# Mutating a minibinder against a divalent cation tolerance protein

The target is a divalent cation tolerance protein from Streptosporangiaceae.

Target sequence: MIGFQGESSDIYGLAAHERSVVVADHVQVQTTVDSAESGANLARSITEARLAACVQISSPIRSIYWWQGEIEEAEEFQLFIKTTVDRLAGLERHIKANHPYDTPEIIVVPIVGGSAEYLGWITEETR

Starting binder sequence: SDRETDLHYLPLYIATYPASQERLPELAAILADFRARGMEETDEYKTLDLMYRTTASVSGRLKDLIPEILAQ

Computed backbone of the complex, before any changes:
């Protein structure tokens, strides 16, 4: 484990130091599904379980990716999941159990800042 | 598996919890200074107070979660 390094108390945005670990209390988790209906069903179940405060579902996106030695294309829908870092393990278990794909995309993006009211709301709704 | 998933996120939890423990006393001291100056109604105070409370809430959950995962 490598902690934050810096000359100030700013523990976010330590991009000038190689191997810096960016840690955040709030995260955006991203996953994709193959239909708006699948996205809505998954988003609802995540929110109902208090695994996220909010799940936003994109309009259709075009995914172009390597799969089994071939470039494939698909229409997909992105879910943007706002939550707290302590919810990550439970959220991943939930997505894996309820996702239409066998190997779903699950990535975690740190929220390095935002309005205090919005971040506080994320915390309150994931309790 | 549930255990495998917990272990996957454990390094991030371990990194995040100590960072929050370093931030919380600093935020508390700043908030105390604002209160001593009568600045509770400023936007700056309200922002910092909310940041403190959200960080403390997340930190409290990590404090319980880390040993639970390690005990599996």
């Amino acid at each position: 484990m490598i902690g934050f390094q810096g000359e100030s108390s700013d523990i976010y945005g330590l991009a000038a130091h190689e191997r810096s670990v960016v840690v955040a209390d709030h995260v955006q988790v991203q996953t994709t599904v193959d239909s708006a209906e699948s996205g809505a069903n998954l988003a609802r179940s995540i929110t109902e379980a208090r695994l996220a405060a909010c799940v936003q579902i994109s309009s259709p996106i075009r995914s172009i990716y390597w799969w089994q030695g071939e470039i494939e294309e698909a229409e997909e829908f992105q879910l943007f999941i706002k939550t707290t870092v302590d919810r990550l393990a439970g959220l991943e278990r939930h997505i894996k159990a309820n996702h239409p794909y066998d190997t779903p995309e699950i990535i975690v993006v740190p929220i390095v800042g935002g309005s205090a009211e919005y971040l506080g709301w994320i915390t309150e709704e994931t309790r | 598996s549930d255990r495998e998933t917990d272990l996957h996120y454990l390094p991030l939890y371990i990194a995040t919890y100590p960072a929050s423990q370093e931030r919380l006393p600093e935020l508390a001291a700043i908030l105390a200074d604002f209160r001593a100056r009568g600045m509770e109604e400023t936007d700056e105070y309200k922002t910092l107070d909310l940041m403190y409370r959200t960080t403390a809430s997340v930190s409290g959950r990590l404090k319980d979660l880390i040993p639970e995962i390690l005990a599996q």

Every structure and outcome here is a computed prediction, and none has been tested by experiment.

1. What happens when the binder takes F34Y in its first helix and M51Q in its second? Predicted affinity rises sharply, and both mutations are carried forward. Position 34 has no steady target contact before or after, and Gln51 only grazes the target's Ala116, as Met51 did. Both new side chains are more polar and may suit exposed positions, but the contacts don't explain the gain or show which mutation supplies it.

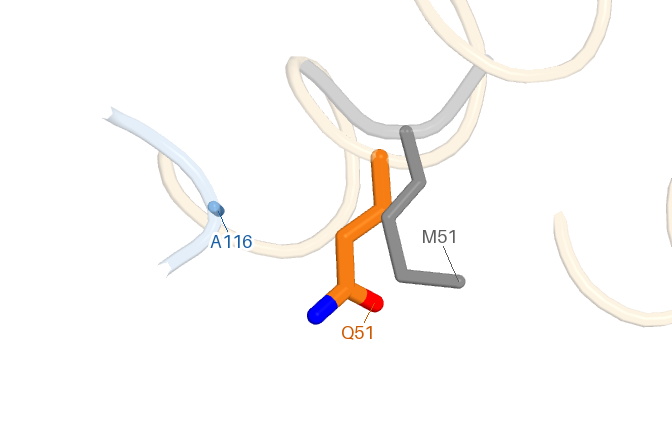
M51Q beside the target's Ala116, with the old side chain in gray, the new one in orange and the target in blue. These views use one predicted model apiece and draw its polar contacts as dashes; the discussion ignores those that don't recur across predictions.

2. What does D2Q do at the start of the first helix? It is predicted to weaken binding greatly compared with the best design so far. The binder's Asp2 rests against the target's Arg93 and forms a salt bridge with it, whereas the mutant cannot be placed reliably. Glutamine can hydrogen bond but has no charge, so losing that pairing is a likely cause.

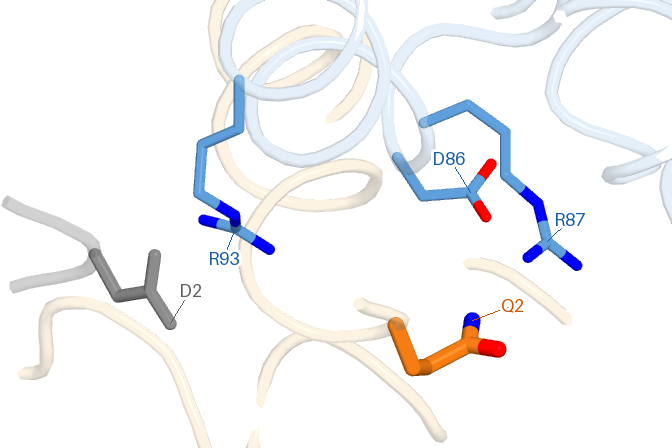
D2Q overlaid on the earlier pose, with the target's Asp86, Arg87 and Arg93.

3. How do A15W, A19W and L50M fare together? The mutant ranks far worse and has no dependable bound structure. The binder's Ala15 and Ala19 just brush the target's Val23, while Leu50, on the second helix, lies against the target's Ala116 and Glu117. Two tryptophans may be too bulky to replace alanines here, though the methionine could share the blame.

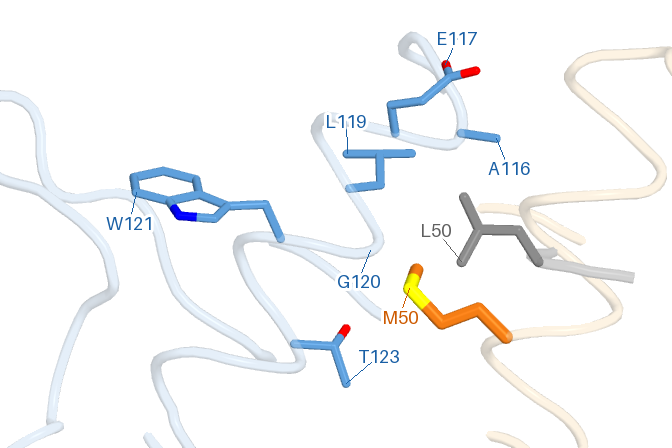
L50M overlaid on the earlier pose, with target residues including Ala116, Glu117 and Gly120.

4. What about T5I, Y17Q and L62A? Predicted affinity falls steeply, and the binder's placement becomes uncertain. In the best design so far, Thr5 meets the target's Ala89, Glu92 and Arg93, Leu62 covers the target's Val85 and Asp86, and Tyr17 has no steady partner. Alanine would remove much of that cover and isoleucine would remove a hydroxyl near charged residues, so either could be costly.

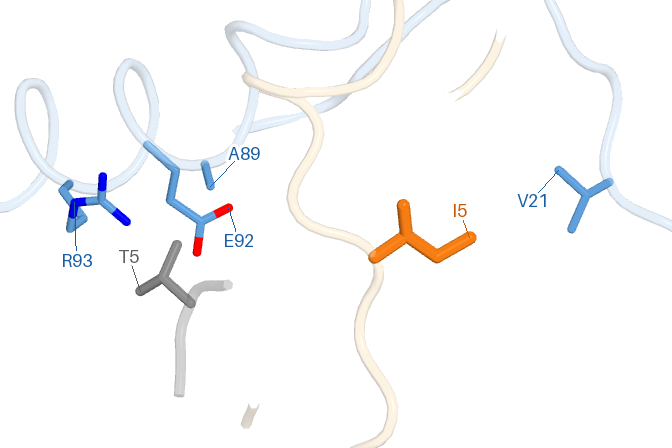
T5I on the earlier pose, near the target's Ala89, Glu92 and Arg93.

5. How does the first helix respond to Y9N alone? The mutation is computed to be highly unfavorable. The binder's Tyr9 lies against the target's Leu88, Ala89 and Glu92 and hydrogen bonds to that glutamate. With asparagine, no convincing complex emerges. It is polar too, but probably too short to supply either the ring's broad surface or the hydroxyl's reach.

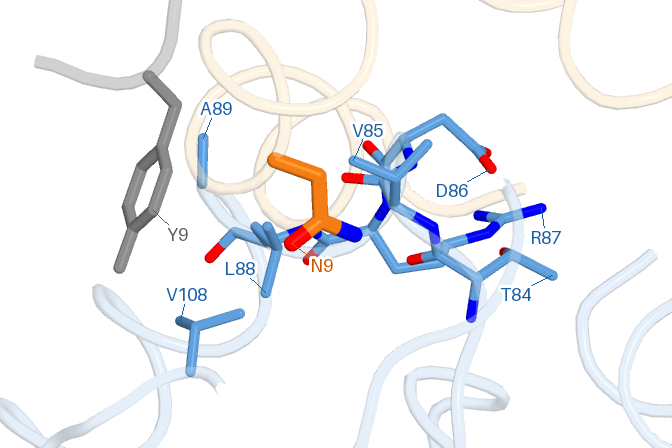
Y9N on the earlier pose, with target residues including Val85, Leu88 and Ala89.

6. What comes of combining L12Q, E22D and R61K? Predicted affinity decreases greatly, with no trustworthy pose. The binder's Leu12 touches the target's Val85, while its Glu22 has no steady contact. Its Arg61 forms a salt bridge with the target's Asp86 and hydrogen bonds to Thr84, Thr126 and the backbone of Thr123 and Thr126. Lysine keeps the charge but is unlikely to reproduce that network, and glutamine may be a poor partner for valine.

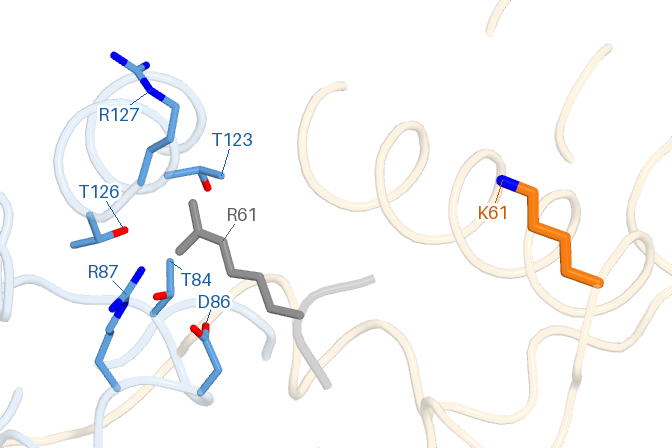
R61K on the earlier pose, among the target's Thr84, Asp86, Thr123 and Thr126.

7. Does R23L, in the first helix, make a difference? It ranks far worse than the best design so far. The binder's Arg23 forms a salt bridge with Asp25 in a target loop, and the leucine mutant finds no clear way to dock. A hydrocarbon side chain cannot pair with a carboxylate, which suggests that this bridge helps position the binder.

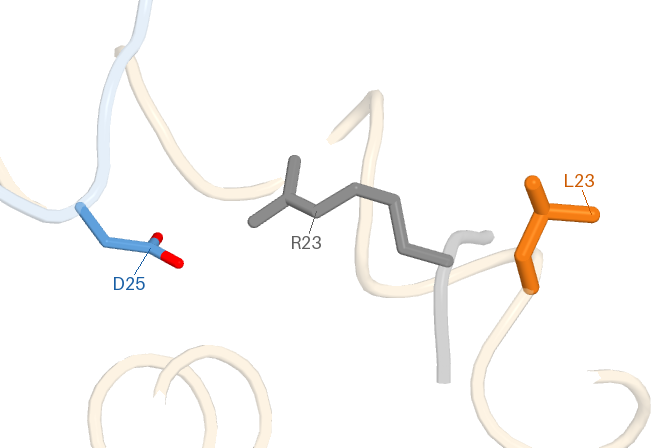
R23L overlaid on the earlier pose, beside the target's Asp25.

8. Where do Y9T, T55N and V58L lead? Together they are predicted to weaken binding severely, leaving the new contacts unknown. Threonine removes the binder's Tyr9 ring, as asparagine did. On the second helix, Thr55 only skims the target's Asp25, while Val58 fits against the target's Asp25 and Thr84. Losing the ring may be enough to explain the result, though a longer leucine could also crowd its neighbors.

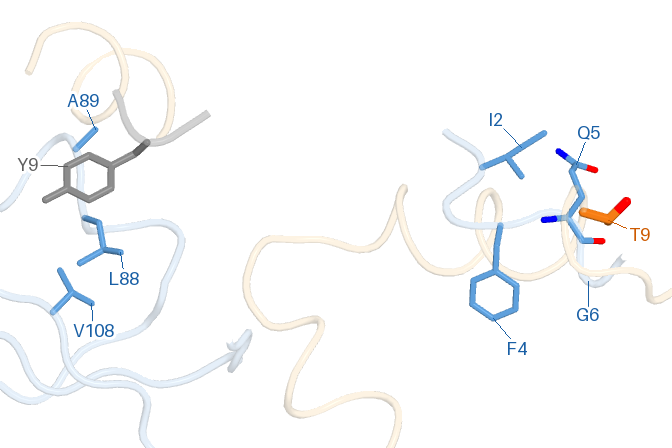
Y9T on the earlier pose, with target residues including Leu88, Ala89 and Val108.

9. What is the effect of D6N with P11M? Predicted affinity falls a long way, and the complex is no longer well defined. The binder's Asp6 makes a second salt bridge to the target's Arg93, while its Pro11 hardly reaches the target's Arg19. Asparagine keeps aspartate's shape without its charge, echoing D2Q, although replacing proline could also alter the helix.

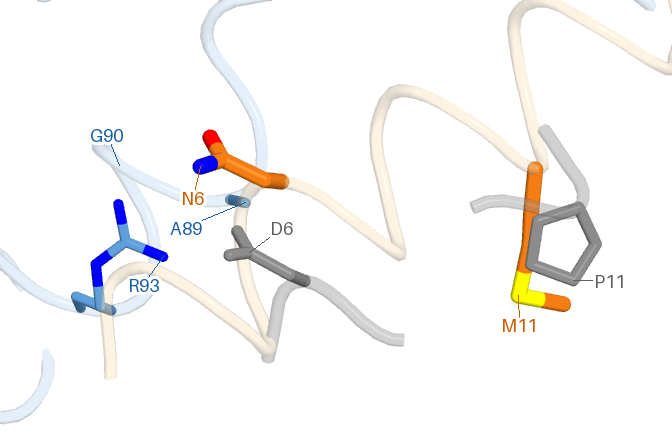
D6N and P11M on the earlier pose, with the target's Ala89, Gly90 and Arg93.

10. How does a mutant with A15F, T16W and L50K compare? It ranks far worse, with no reliable placement. The binder's Ala15 brushes the target's Arg19 and Val23, and its Thr16 sits against that same valine. Large rings may overfill the space by this loop. Lysine also brings a charge where the binder's Leu50 met the target's Ala116 and Glu117, and these effects cannot be separated.

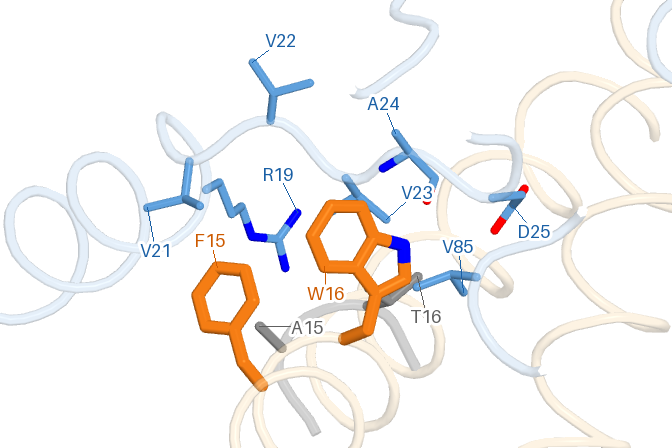
T16W and A15F, with target residues including Arg19, Val23, Asp25 and Val85.

11. What if T5I is paired with A29R? The pair is computed to be strongly unfavorable and gives no credible pose. The binder's Ala29 has no steady target contact, so suspicion falls on its Thr5, where a larger, nonpolar isoleucine may fit poorly among the target's Ala89, Glu92 and Arg93. Still, neither mutant carrying T5I tests it alone.

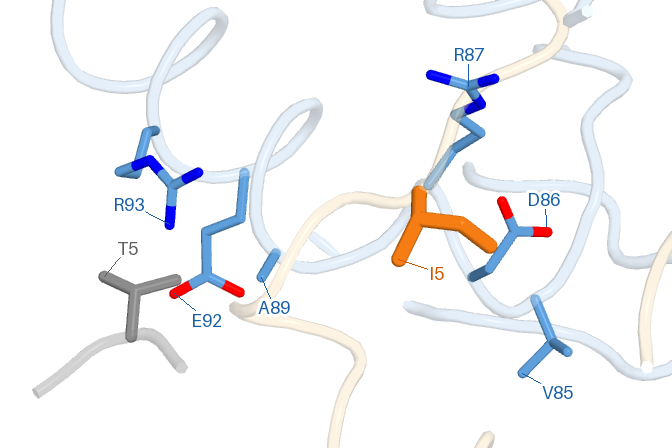
T5I overlaid on the earlier pose, with target residues including Ala89, Glu92 and Arg93.

12. What do the neighboring mutations L50K and Q51N do? Predicted affinity decreases sharply, and the bound arrangement is unresolved. The binder's Leu50 had rested on the target's Ala116 and Glu117, with its Gln51 just reaching Ala116. Lysine might seem a natural partner for that glutamate, but leucine's nonpolar surface may matter more. Shortening residue 51 could contribute as well.

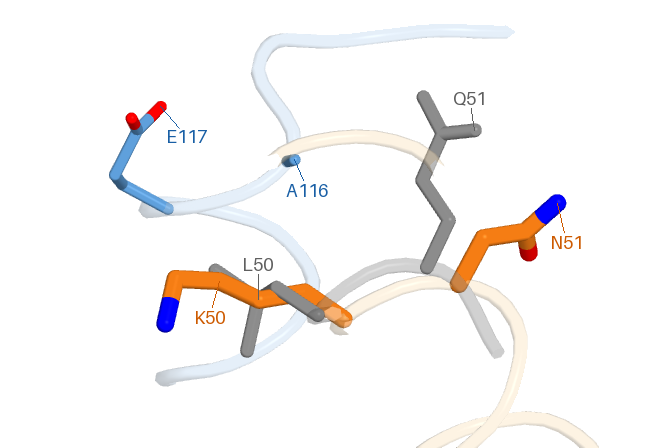
L50K and Q51N on the earlier pose, beside the target's Ala116 and Glu117.

13. And Q51F by itself? This mutation is predicted to weaken binding greatly. The binder's Gln51 makes only glancing contact with the target's Ala116, so lost contacts hardly explain why the mutant cannot be placed with confidence. Perhaps a rigid ring fits badly where flexible methionine and glutamine are both accommodated.

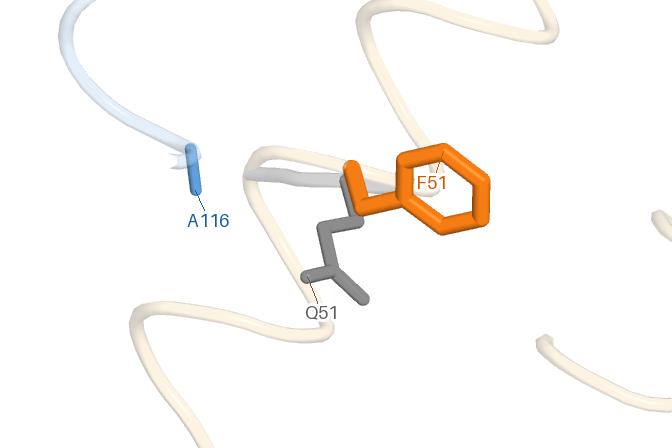
Q51F on the earlier pose, next to the target's Ala116.

14. What follows from D64E in the second helix? Predicted affinity increases, and this mutant becomes the best design so far. Neither acid contacts the target steadily. Elsewhere, the binder's Tyr13 stops resting on the target's Asp86, and its Arg61 loses both a hydrogen bond to the target's Thr84 and a potentially repulsive approach to Arg87. These mixed shifts offer no clear explanation, though glutamate generally favors helices more than aspartate does.

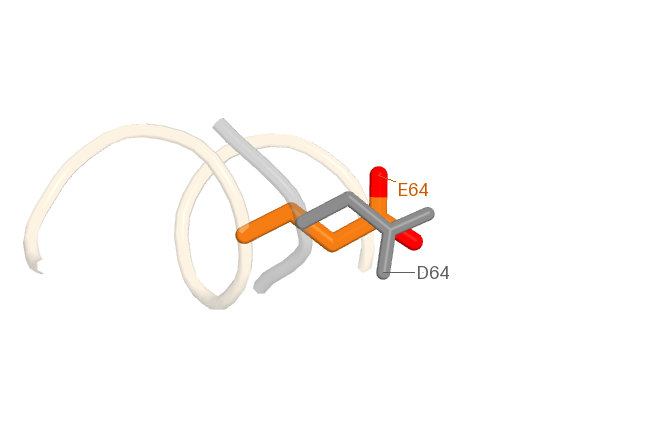
D64E, with no target residue close enough to be drawn.

15. How do T55E and R61F play out in the same helix? The mutant ranks far worse than the design carrying D64E. Where the binder's Thr55 skimmed the target's Asp25, Glu55 now sets one negative charge beside another. Its Phe61 lies against the target's Asp86 and Arg127 but cannot keep arginine's salt bridge to Asp86. Both changes plausibly make a poorer match for these two target acids.

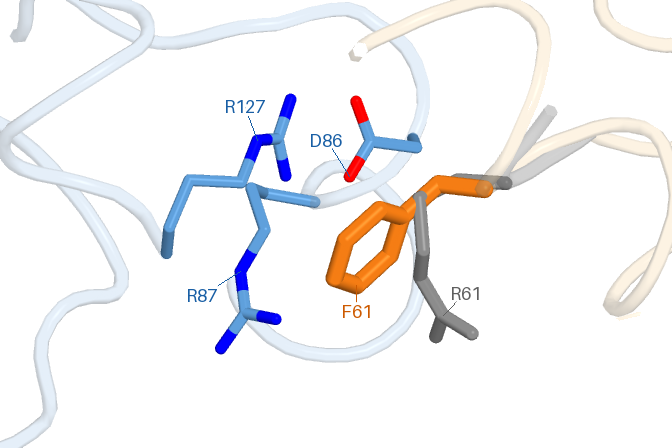
R61F with the target's Asp86, Arg87 and Arg127.

16. What results from T16P, V58A and L70M? Predicted affinity falls heavily, and no firm pose remains. The binder's Thr16 lightly touches the target's Val23, Ala24, Asp25 and Val85, and its Leu70 grazes the target's Ile11. Proline could distort the first helix, while alanine would fill less of the space that the binder's Val58 occupies against the target's Asp25 and Thr84.

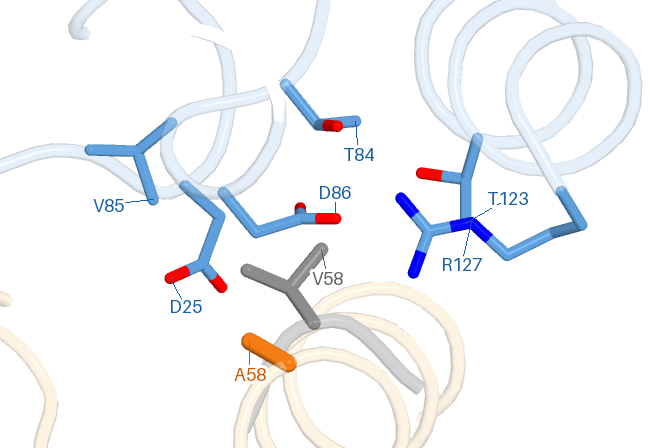
V58A on the earlier pose, with target residues including Asp25, Thr84 and Thr123.

17. How does the binder take Y9L, R61Q and I66V? The combination is computed to be very unfavorable, with its docking left in doubt. Leucine cannot make the hydrogen bond from the binder's Tyr9 to the target's Glu92, and glutamine cannot form a salt bridge with the target's Asp86. Valine also trims the binder's Ile66, which leans on the target's Tyr12. Any of these could matter.

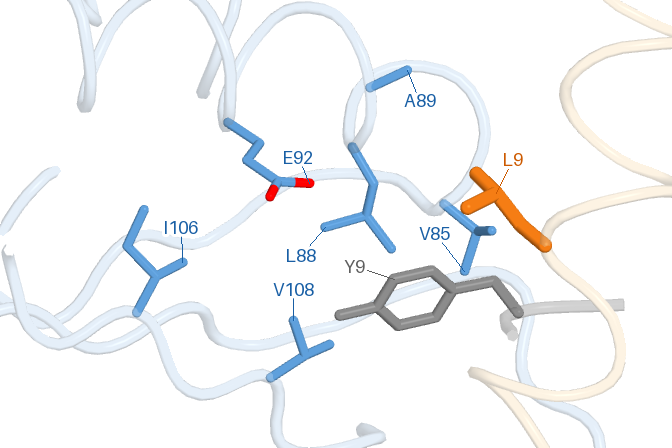
Y9L with target residues including Leu88, Ala89 and Glu92.

18. What do Y17F, P18E and P25A bring to the first helix? They are predicted to strengthen binding greatly, and all three are kept. The binder's Tyr17 had rested on the target's Tyr12, which its Pro18 also grazed, yet none of the new residues has a steady target contact. Instead, the binder's Tyr13, Thr16 and Val58 gain packing against the target's Asp86, Val85 and Thr123, respectively. Replacing two prolines may let the helix settle better, though no single mutation can be credited.

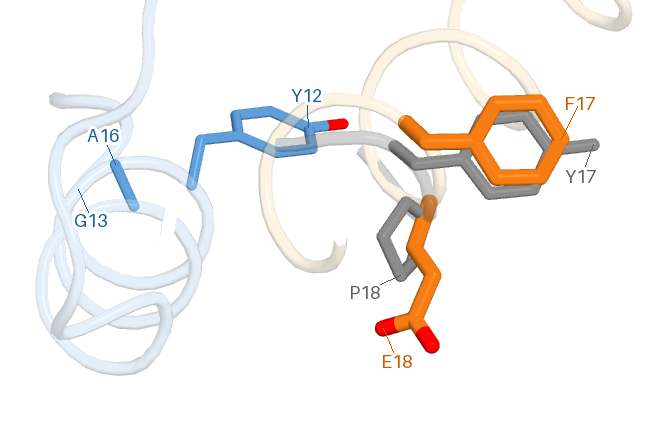
P18E and Y17F with the target's Tyr12, Gly13 and Ala16.

19. What happens with V58A, R61M and L62Y in the second helix? Predicted affinity decreases steeply. The binder's Val58 had fitted against the target's Asp25, Thr84 and Thr123, but alanine only brushes Asp25. Its Met61 still touches the target's Asp86, without arginine's salt bridge or hydrogen bonds. Its Tyr62 keeps leucine's contacts and adds hydrogen bonds to the target's Asp25 and the backbone of Asp86. The binder's Thr16 and Ser57 also gain contacts, but the losses at positions 58 and 61 may outweigh all these additions.

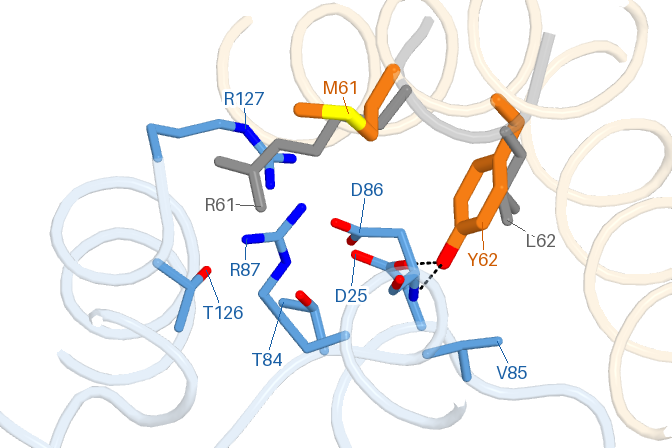
R61M and L62Y with target residues including Asp25, Thr84, Val85 and Asp86.

The best design overall is mutant 18, which carries Y17F, P18E, P25A, F34Y, M51Q and D64E. It ranks far better than the starting binder, and its interface is predicted with confidence.

Final binder sequence: SDRETDLHYLPLYIATFEASQERLAELAAILADYRARGMEETDEYKTLDLQYRTTASVSGRLKELIPEILAQ

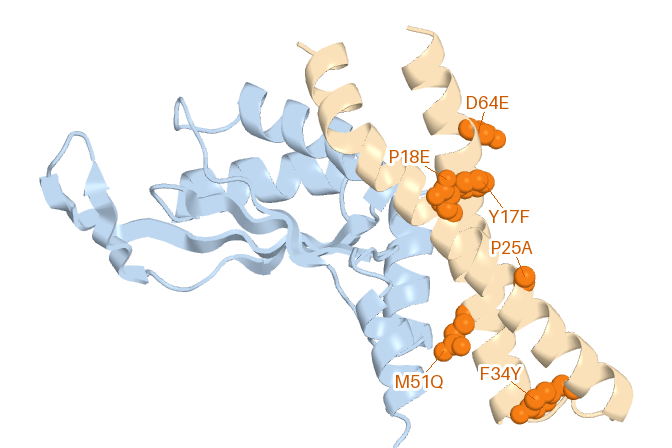
The final complex, with the target in pale blue, the binder in pale orange and the side chains that differ from the start as orange spheres.

So what does this target want? The predictions favor a binder that matches its charges: Asp2 and Asp6 facing the target's Arg93, Arg23 facing the target's Asp25, and Arg61 pairing with the target's Asp86 while hydrogen bonding to nearby threonines. They also favor tyrosine at binder position 9, with a ring for the target's Leu88 and Ala89 and a hydroxyl for Glu92. Single mutations support the choices at positions 2, 9 and 23, while the others rest on combined changes.

Around these anchors, the modelled interface relies on close packing. The binder's Leu12, Tyr13, Thr16, Leu62 and Leu65 surround the target's Val85 and Asp86, and its Leu50 covers the target's Ala116 and Glu117. Compact side chains serve at binder positions 5, 54 and 58.

The predictions argue against neutralizing the salt bridges, shrinking the binder's Tyr9 or putting phenylalanine at position 51. More tentatively, they disfavor large rings facing the target's Val23, an acid beside its Asp25, and alanine at binder position 58. The computed gains all come from residues that end up with little or no target contact, so the favored approach is to preserve the core interface and refine the helices that hold it in place.